The target is a sigma-70 family RNA polymerase sigma factor from Phycisphaerae.

Target sequence: MTIPPPAIRPGEPDDETLIEACIAGDDAAWTTLVDRYGRLVFSIPRRYRFDRTQSEDAFQEVFAILFRQLPRLRNRAGLPKWLMTTTHRVCRQIIRRRTLPLDPLHPALEQAAPPQDLLAEWERAHAVRGALRALGGRCEELLTALYLERAEVRYEHIAERLGMPIGSIGPTRARCLEKLLELLEKTDRSG

Starting minibinder: GLTLKQRIHAVFAASDRELQRDLDAAKAAGLDSDADKDRVRLRVHRKYFVIFLDVVFNHRDARNQ

This is the structural model for those sequences.
Amino acid sequence: MTIPPPAIRPGEPDDETLIEACIAGDDAAWTTLVDRYGRLVFSIPRRYRFDRTQSEDAFQEVFAILFRQLPRLRNRAGLPKWLMTTTHRVCRQIIRRRTLPLDPLHPALEQAAPPQDLLAEWERAHAVRGALRALGGRCEELLTALYLERAEVRYEHIAERLGMPIGSIGPTRARCLEKLLELLEKTDRSG
Amino acid sequence: GLTLKQRIHAVFAASDRELQRDLDAAKAAGLDSDADKDRVRLRVHRKYFVIFLDVVFNHRDARNQ
């Protein structure tokens, strides 16, 4: 049984830091960026009912485009939206390969806005991950292990990994959730 | 009406009640190992984490309309 890697690990850099490292040729930074956004990008072909092969093709093309465009990205806070828009565009191009477009300047590429519910869902997940990162330390590690890792976990293993008494996981979880609530309320203020 | 914090504390209270009920049921069914208890805790806590997020983000969506 393989355990999928966590989406965000403690101590991982923010997007801006990752992008700069990727531009500088850091392969580990690139792997981190792909791991961070892979689930977002892979979720969109499912909405197009793509089979596994088509989904993998879209995934690879999107990250190839990102790799080529990294030095030109100006709004790095908008990377998730850029990725979603690009993924929708790539998916539509895969569909269109069965029907050749007659116009080299494709107005549909300029209209490649993602569906609002999918963007909102990703923005929720992004806000949660951002709040966990802002909490940092023990809370980020504990809540990530409990709620964001997909594998079945035992509290004993979490306690050992985090260097904390197993009996303190419950109370620590409760305090960490209160702090998470406060941070999620703060990130809402931008609206 | 209830504030967001009051709604969230109600979610935590519901989580605690469901957890205790489900741990009791598992014990009655002979599923009382540490692994069995952890499985119950993770299932209940993950369910209520989703509910927690739904409550928070539905509150934020209503404010942004």

All structures and changes in binding described here are predictions, not measurements.

## Arg46Ala/Asp54Glu

Problem: How does the binder fare with Arg46Ala/Asp54Glu in its second helix?

Solution: It ranks lower than the start. Arg46 hydrogen-bonds to the target's backbone at Leu146 and Glu149 and rests on its Tyr147, while Asp54 forms a salt bridge with target Arg124. The mutant has no reliable pose. Alanine cannot make those side-chain hydrogen bonds, though the longer glutamate may also matter.

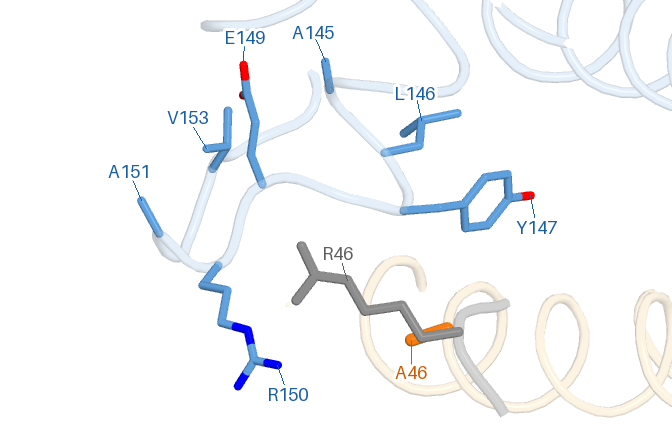
Arg46Ala near target Leu146, Tyr147 and Glu149, with the old side chain gray, the new one orange and target residues blue. Each close-up shows one of several predicted models, with close polar atoms joined by dashes; the text counts only contacts that most of the models share.

## Lys5Asp/Arg46Phe

Problem: What does Lys5Asp/Arg46Phe do?

Solution: The pair is computed to be strongly unfavorable, and the binder's placement becomes uncertain. Lys5, in the first helix, only grazes target Leu181 and Glu182. Aspartate there could repel the glutamate, and phenylalanine cannot replace Arg46's hydrogen bonds.

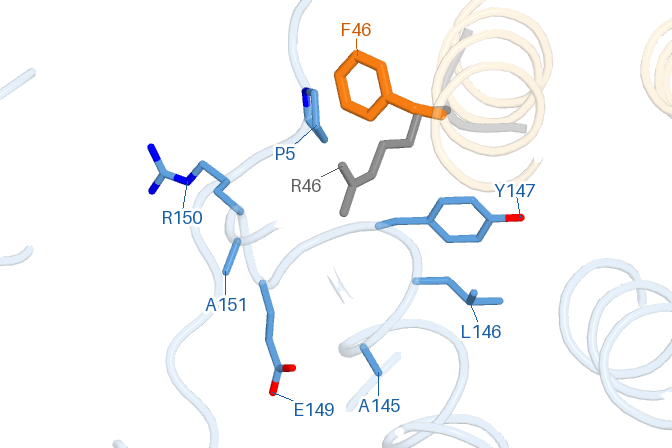
Arg46Phe near target Leu146, Tyr147 and Glu149.

## Leu53Ala

Problem: What happens with Leu53Ala, in the second helix?

Solution: This mutant ranks far lower. Leu53 packs against target Val128, and with alanine no dependable complex emerges. The small methyl group probably leaves a hydrophobic space unfilled.

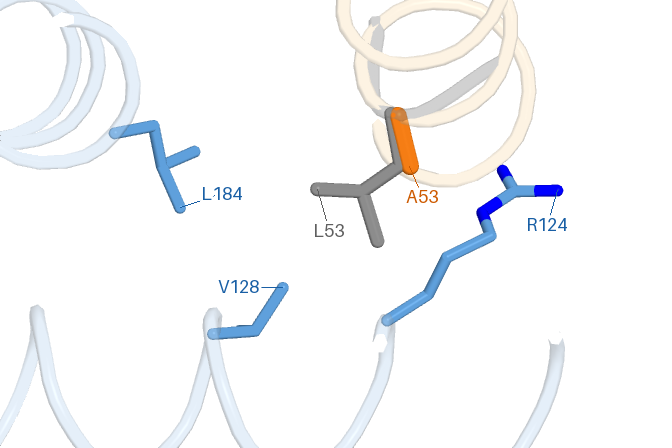
Leu53Ala, overlaid on the earlier pose, near target Val128 and Leu184.

## His45Trp/Arg60Ile

Problem: How does His45Trp/Arg60Ile, both in the second helix, compare?

Solution: It ranks higher and becomes the working design. His45 lay against target Tyr147 and Arg173 and hydrogen-bonded to Tyr155. Tryptophan trades that bond for broader packing on these residues and Gly170. Ile60 gives up arginine's salt bridge to target Asp188 and its hydrogen bond to the Leu184 backbone, merely brushing Leu184. This mutant cannot tell us which mutation helps.

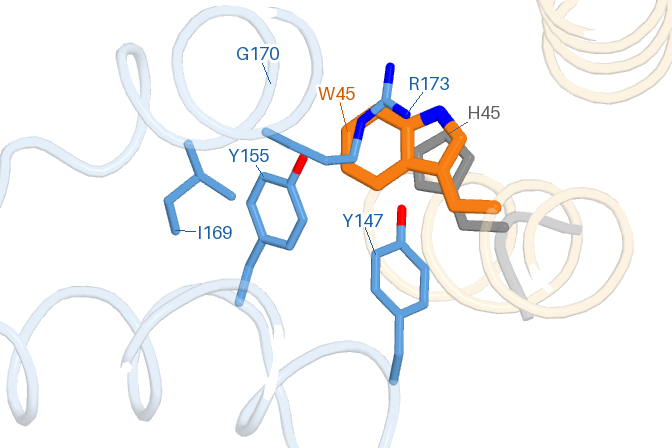
His45Trp among target Tyr147, Tyr155, Gly170 and Arg173.

## Leu42Tyr/Ile60Glu

Problem: What follows from adding Leu42Tyr/Ile60Glu?

Solution: The result is computed to be strongly unfavorable. Leu42, in the second helix, touches target Val153 and Tyr155, whereas tyrosine keeps only Val153. Glu60 puts a negative charge beside target Asp188, a likely repulsion. Either could outweigh the hydrogen bond that binder Asp38 gains to the Tyr155 backbone.

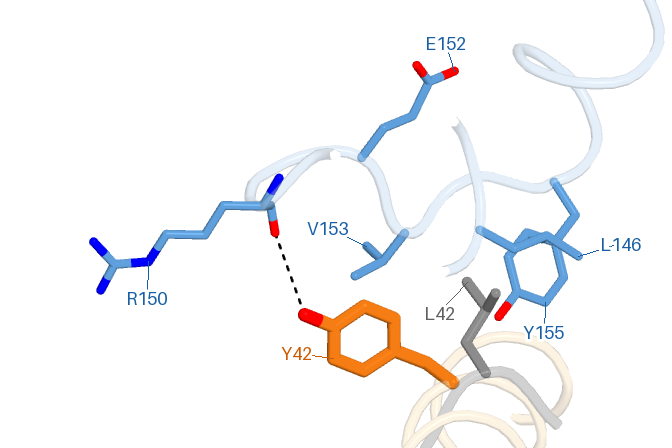
Leu42Tyr beside target Val153 and Tyr155.

## Phe57Arg/Asp61Gln

Problem: Where does Phe57Arg/Asp61Gln, late in the second helix, rank?

Solution: Far below the working design, with no trustworthy pose. Phe57 covers target Arg124, Ala127 and Val128, while Asp61 has no steady partner at this stage. Suspicion therefore falls on Arg57, which brings positive charge to a largely nonpolar patch beside another arginine.

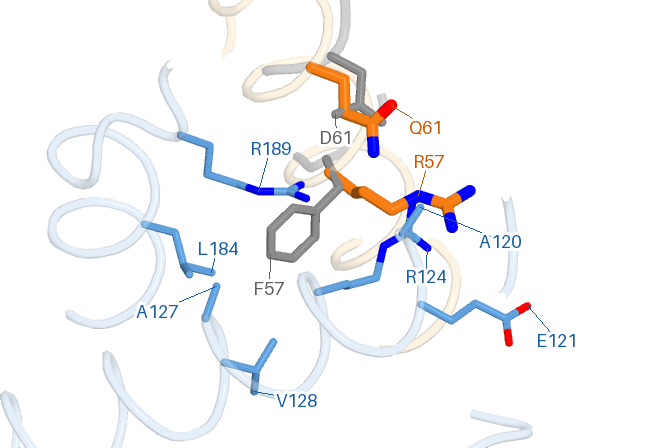
Phe57Arg/Asp61Gln, overlaid on the earlier pose, near target Arg124, Ala127 and Val128.

## Phe52Gln

Problem: What is the effect of Phe52Gln, midway along the second helix?

Solution: It is computed to be strongly favorable and joins the working design. Glutamine packs against target Leu181, as phenylalanine did. Elsewhere, binder Phe12 gains target Ala174, Phe57 gains Leu184, Val56 shifts from Leu184 to Leu181, and Leu4 loses Leu181. A slimmer side chain may let the helices settle differently, but the contacts do not clearly explain so large a gain.

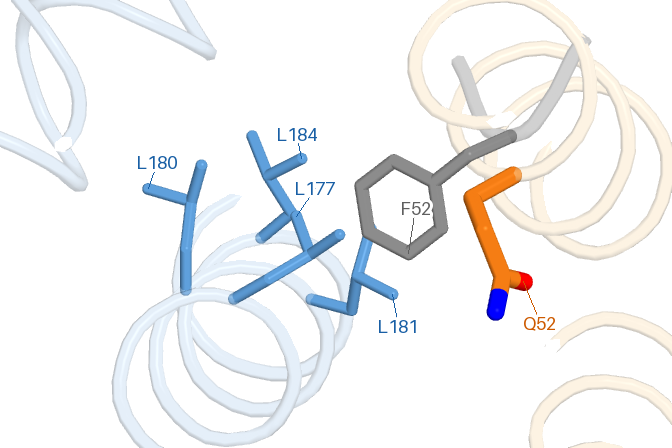
Phe52Gln near target Leu177, Leu180, Leu181 and Leu184.

## Phe12Trp/Arg46Leu

Problem: How does Phe12Trp/Arg46Leu, one mutation in each helix, perform?

Solution: It ranks much lower, and its docking is unresolved. Phe12 fits against target Ala174, Leu177 and Glu178, where tryptophan may be too bulky. Leucine, meanwhile, cannot supply Arg46's hydrogen bond to the target's Leu146 backbone.

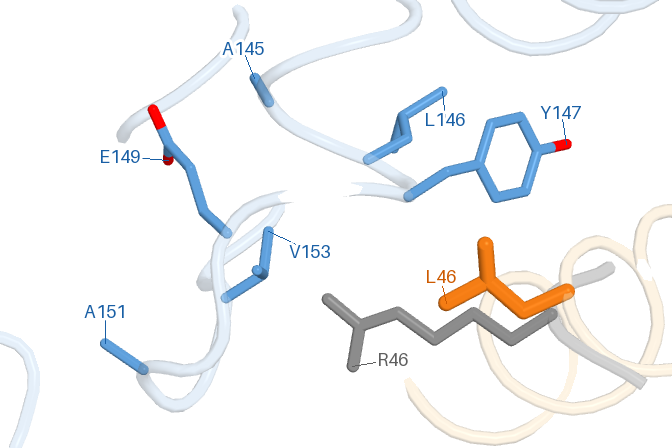
Arg46Leu, overlaid on the earlier pose, near target Leu146, Tyr147 and Val153.

## Phe49Lys/Asp54Asn

Problem: What about Phe49Lys/Asp54Asn in the second helix?

Solution: Together they are computed to be highly unfavorable, leaving no reliable complex. Phe49 sits against target Tyr147 and Leu177, an awkward setting for a charged lysine. Asparagine removes the charge that pairs Asp54 with target Arg124. Both could contribute.

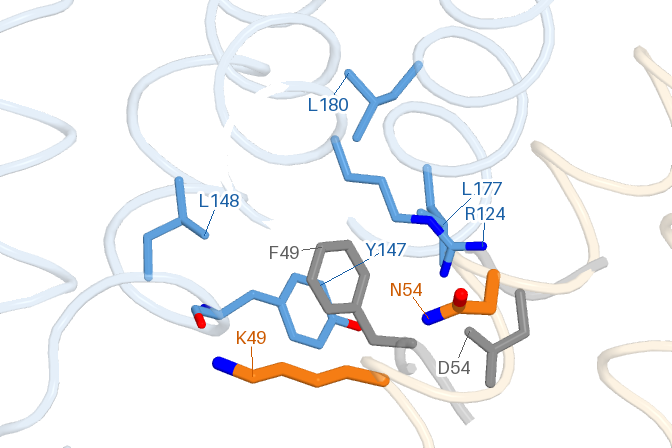
Phe49Lys/Asp54Asn, overlaid on the earlier pose, near target Arg124, Tyr147 and Leu177.

## Leu53Lys

Problem: How does the working design respond to Leu53Lys?

Solution: It ranks far lower, and the binder cannot be placed with confidence. Lysine has the length that alanine lacked, but brings a charge to leucine's spot on target Val128. The site seems to need nonpolar bulk.

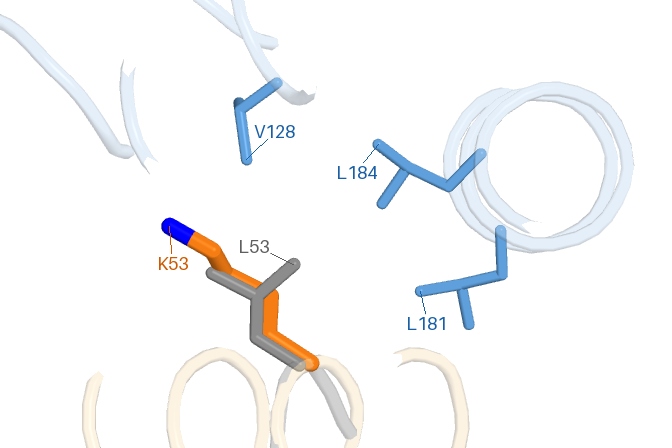
Leu53Lys, overlaid on the earlier pose, near target Val128, Leu181 and Leu184.

## Phe57Arg

Problem: What does Phe57Arg do by itself?

Solution: Alone, it is computed to be strongly unfavorable. The ring it replaces spans target Arg124, Ala127, Val128 and Leu184, and the mutant again lacks a credible pose. Asp61Gln is not needed for the drop, which supports a preference for nonpolar packing here.

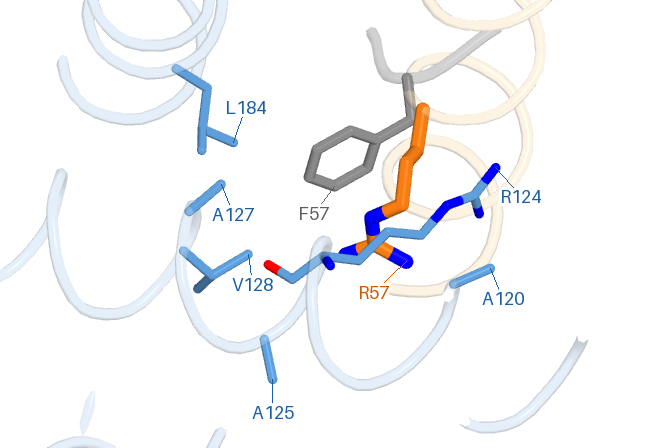
Phe57Arg, overlaid on the earlier pose, near target Arg124, Ala127, Val128 and Leu184.

## Leu53Ile/His59Lys

Problem: Where does Leu53Ile/His59Lys land?

Solution: It ranks much lower. Isoleucine still touches target Val128, but binder Phe57 loses that residue, while Val56 picks up Leu184. His59, late in the second helix, only skims target Glu185, and lysine finds no lasting partner. Isoleucine's branching near the backbone may disturb the packing, though its effect is not isolated.

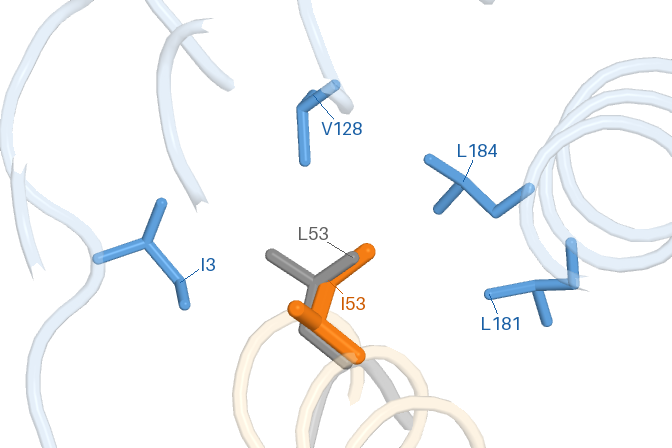
Leu53Ile near target Val128, Leu181 and Leu184.

## Asp54Pro

Problem: What comes of Asp54Pro?

Solution: The mutation is computed to be very unfavorable, with no settled pose. Proline cannot form aspartate's salt bridge to target Arg124. It also tends to kink helices, so the loss may reflect shape as much as charge.

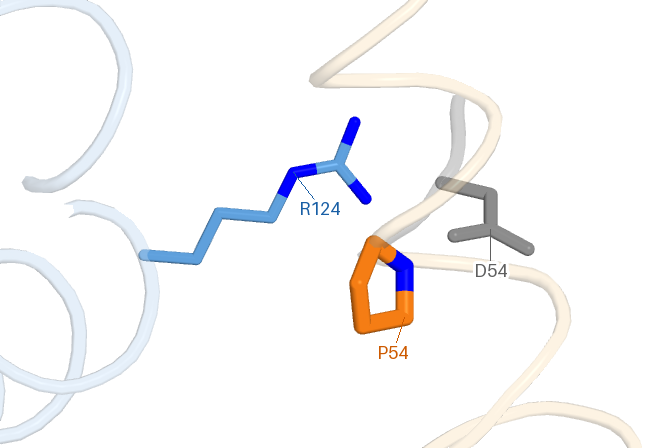
Asp54Pro, overlaid on the earlier pose, beside target Arg124.

## Arg46Gln/Phe57Tyr

Problem: How does Arg46Gln/Phe57Tyr compare with the working design?

Solution: This mutant ranks lower. Gln46 keeps target Tyr147 but loses Val153 and the hydrogen bond to Leu146. Tyr57 keeps target Arg124 but leaves Ala127, Val128 and Leu184, perhaps because its hydroxyl suits them poorly. Binder Arg41 gains packing on target Tyr155, but a salt bridge that binder Asp61 now makes with Arg124 in the working design disappears.

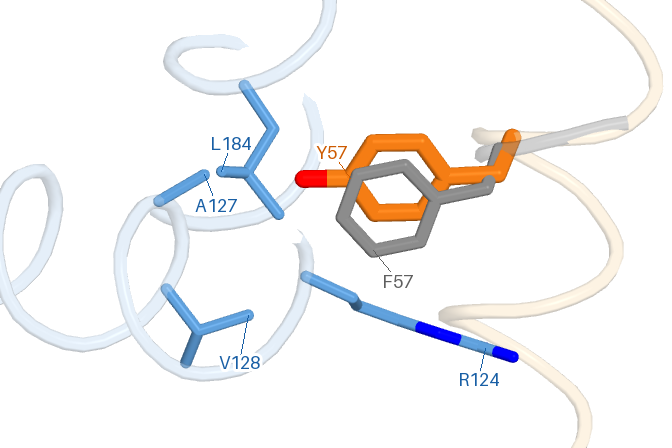
Phe57Tyr near target Arg124, Ala127, Val128 and Leu184.

## Leu42Glu

Problem: What does Leu42Glu do to the ranking?

Solution: It is computed to be about neutral and is not kept. Glutamate still touches target Val153, and a backbone hydrogen bond replaces leucine's packing on Tyr155. Binder Asp38 and Arg41 also engage Tyr155, and Arg46 hydrogen-bonds to the target's Tyr147 backbone. These gains may offset the lost hydrophobic contact.

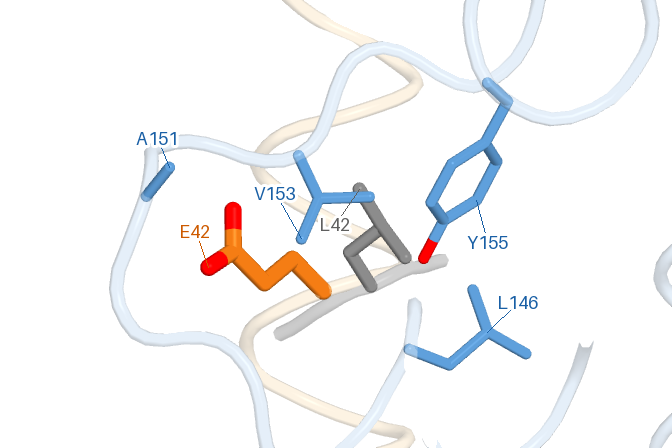
Leu42Glu beside target Val153 and Tyr155.

## Ile8Tyr/Asp38Phe

Problem: How does the binder fare with Ile8Tyr/Asp38Phe?

Solution: It ranks far lower, and no convincing arrangement is found. Ile8, in the first helix, rests on target Leu181, where tyrosine may crowd the fit. Asp38, in the second, lies against target Tyr155 and near the like-charged Glu156. Phenylalanine removes that charge but adds bulk, so either ring could be responsible.

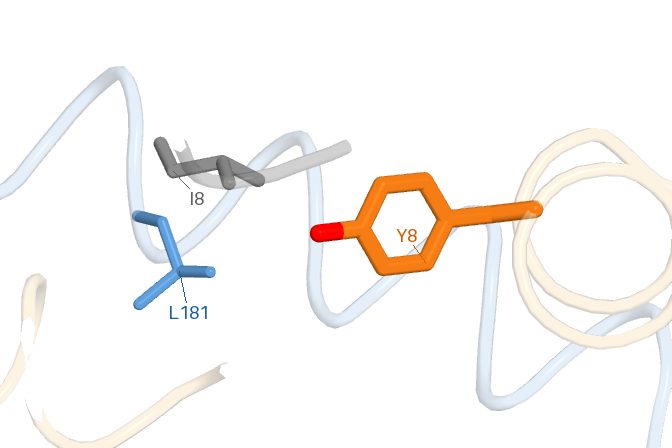
Ile8Tyr, overlaid on the earlier pose, beside target Leu181.

## Trp45His

Problem: What happens when Trp45His restores the original residue?

Solution: The mutant ranks about level, and Trp45 stays. Histidine keeps target Tyr147 and Arg173, hydrogen-bonding to the latter, but loses Tyr155 and Gly170. Binder Ala35 and Asp38 gain contact with target Arg154, and Asp38 bonds to the Tyr155 backbone. Tryptophan thus appears dispensable here. Arg60Ile may have driven the earlier gain, but it is never tested alone.

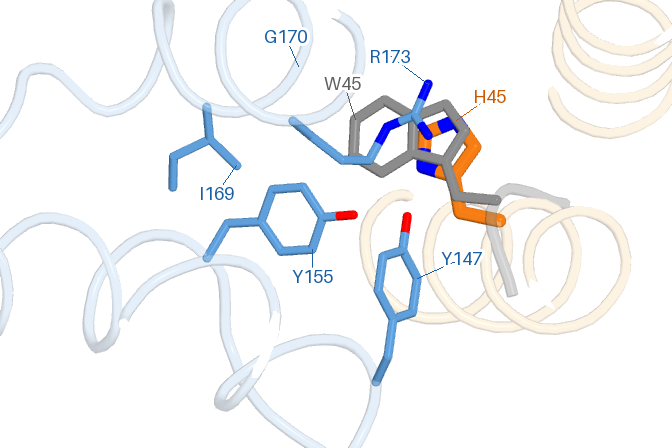
Trp45His among target Tyr147, Tyr155, Gly170 and Arg173.

## Leu4Val/Arg63His

Problem: What is the effect of Leu4Val/Arg63His, at opposite ends of the binder?

Solution: The pair is computed to be unfavorable. Val4 touches target Glu185, as leucine did, and binder Val56 gains Leu184. Arg63 forms a salt bridge with Glu185 despite lying against target Arg189, whereas histidine holds no steady contact. The lost bridge is a plausible cause, although the smaller valine may contribute.

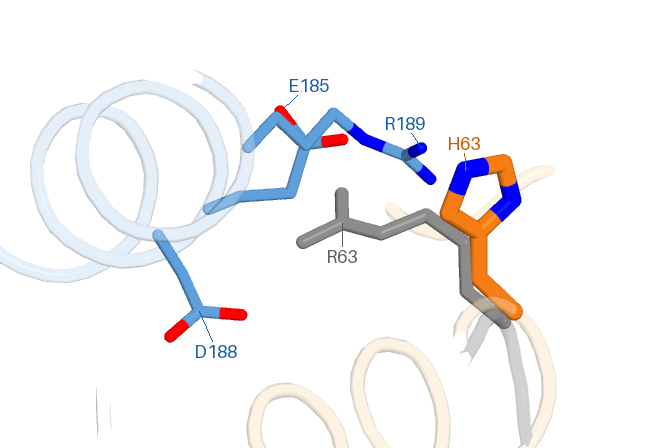
Arg63His near target Glu185, Asp188 and Arg189.

## What the target wants

The best design carries His45Trp/Phe52Gln/Arg60Ile, ranks far higher than the start and has a confidently predicted interface.

Final sequence: GLTLKQRIHAVFAASDRELQRDLDAAKAAGLDSDADKDRVRLRVWRKYFVIQLDVVFNHIDARNQ

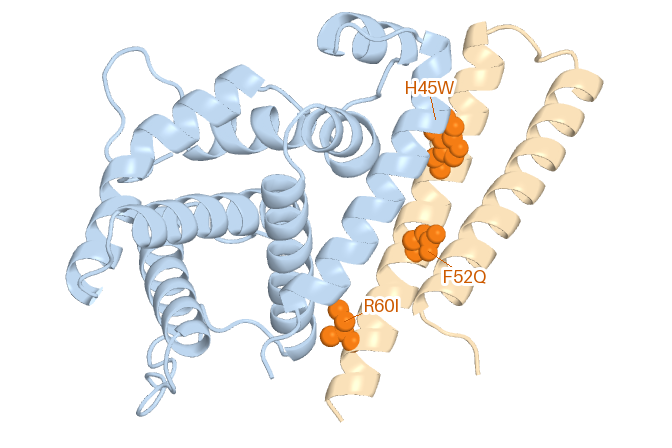
The final complex, with the target pale blue, the binder pale orange and the mutated side chains as orange spheres.

The predictions favor a hydrophobic core, with the clearest evidence for binder Leu53 on target Val128 and binder Phe57 across Arg124, Ala127, Val128 and Leu184. Binder Ile8, Phe12 and Phe49 extend it over target Leu181, Leu177 and Tyr147, though they are only mutated in pairs. At binder position 52, glutamine is strongly preferred to phenylalanine.

Around this core, the predictions favor keeping binder Arg46 for the target's Leu146 backbone, Asp54 for target Arg124 and Arg63 for target Glu185, again mostly on evidence from paired mutations. Binder position 45 accepts tryptophan or histidine, and position 42 leucine or glutamate.

They argue against shrinking Leu53, placing positive charge at 53 or 57, and putting proline at 54. More tentatively, avoid lysine at 49, bulkier side chains at 8 and 12, and an acid at 60 facing target Asp188.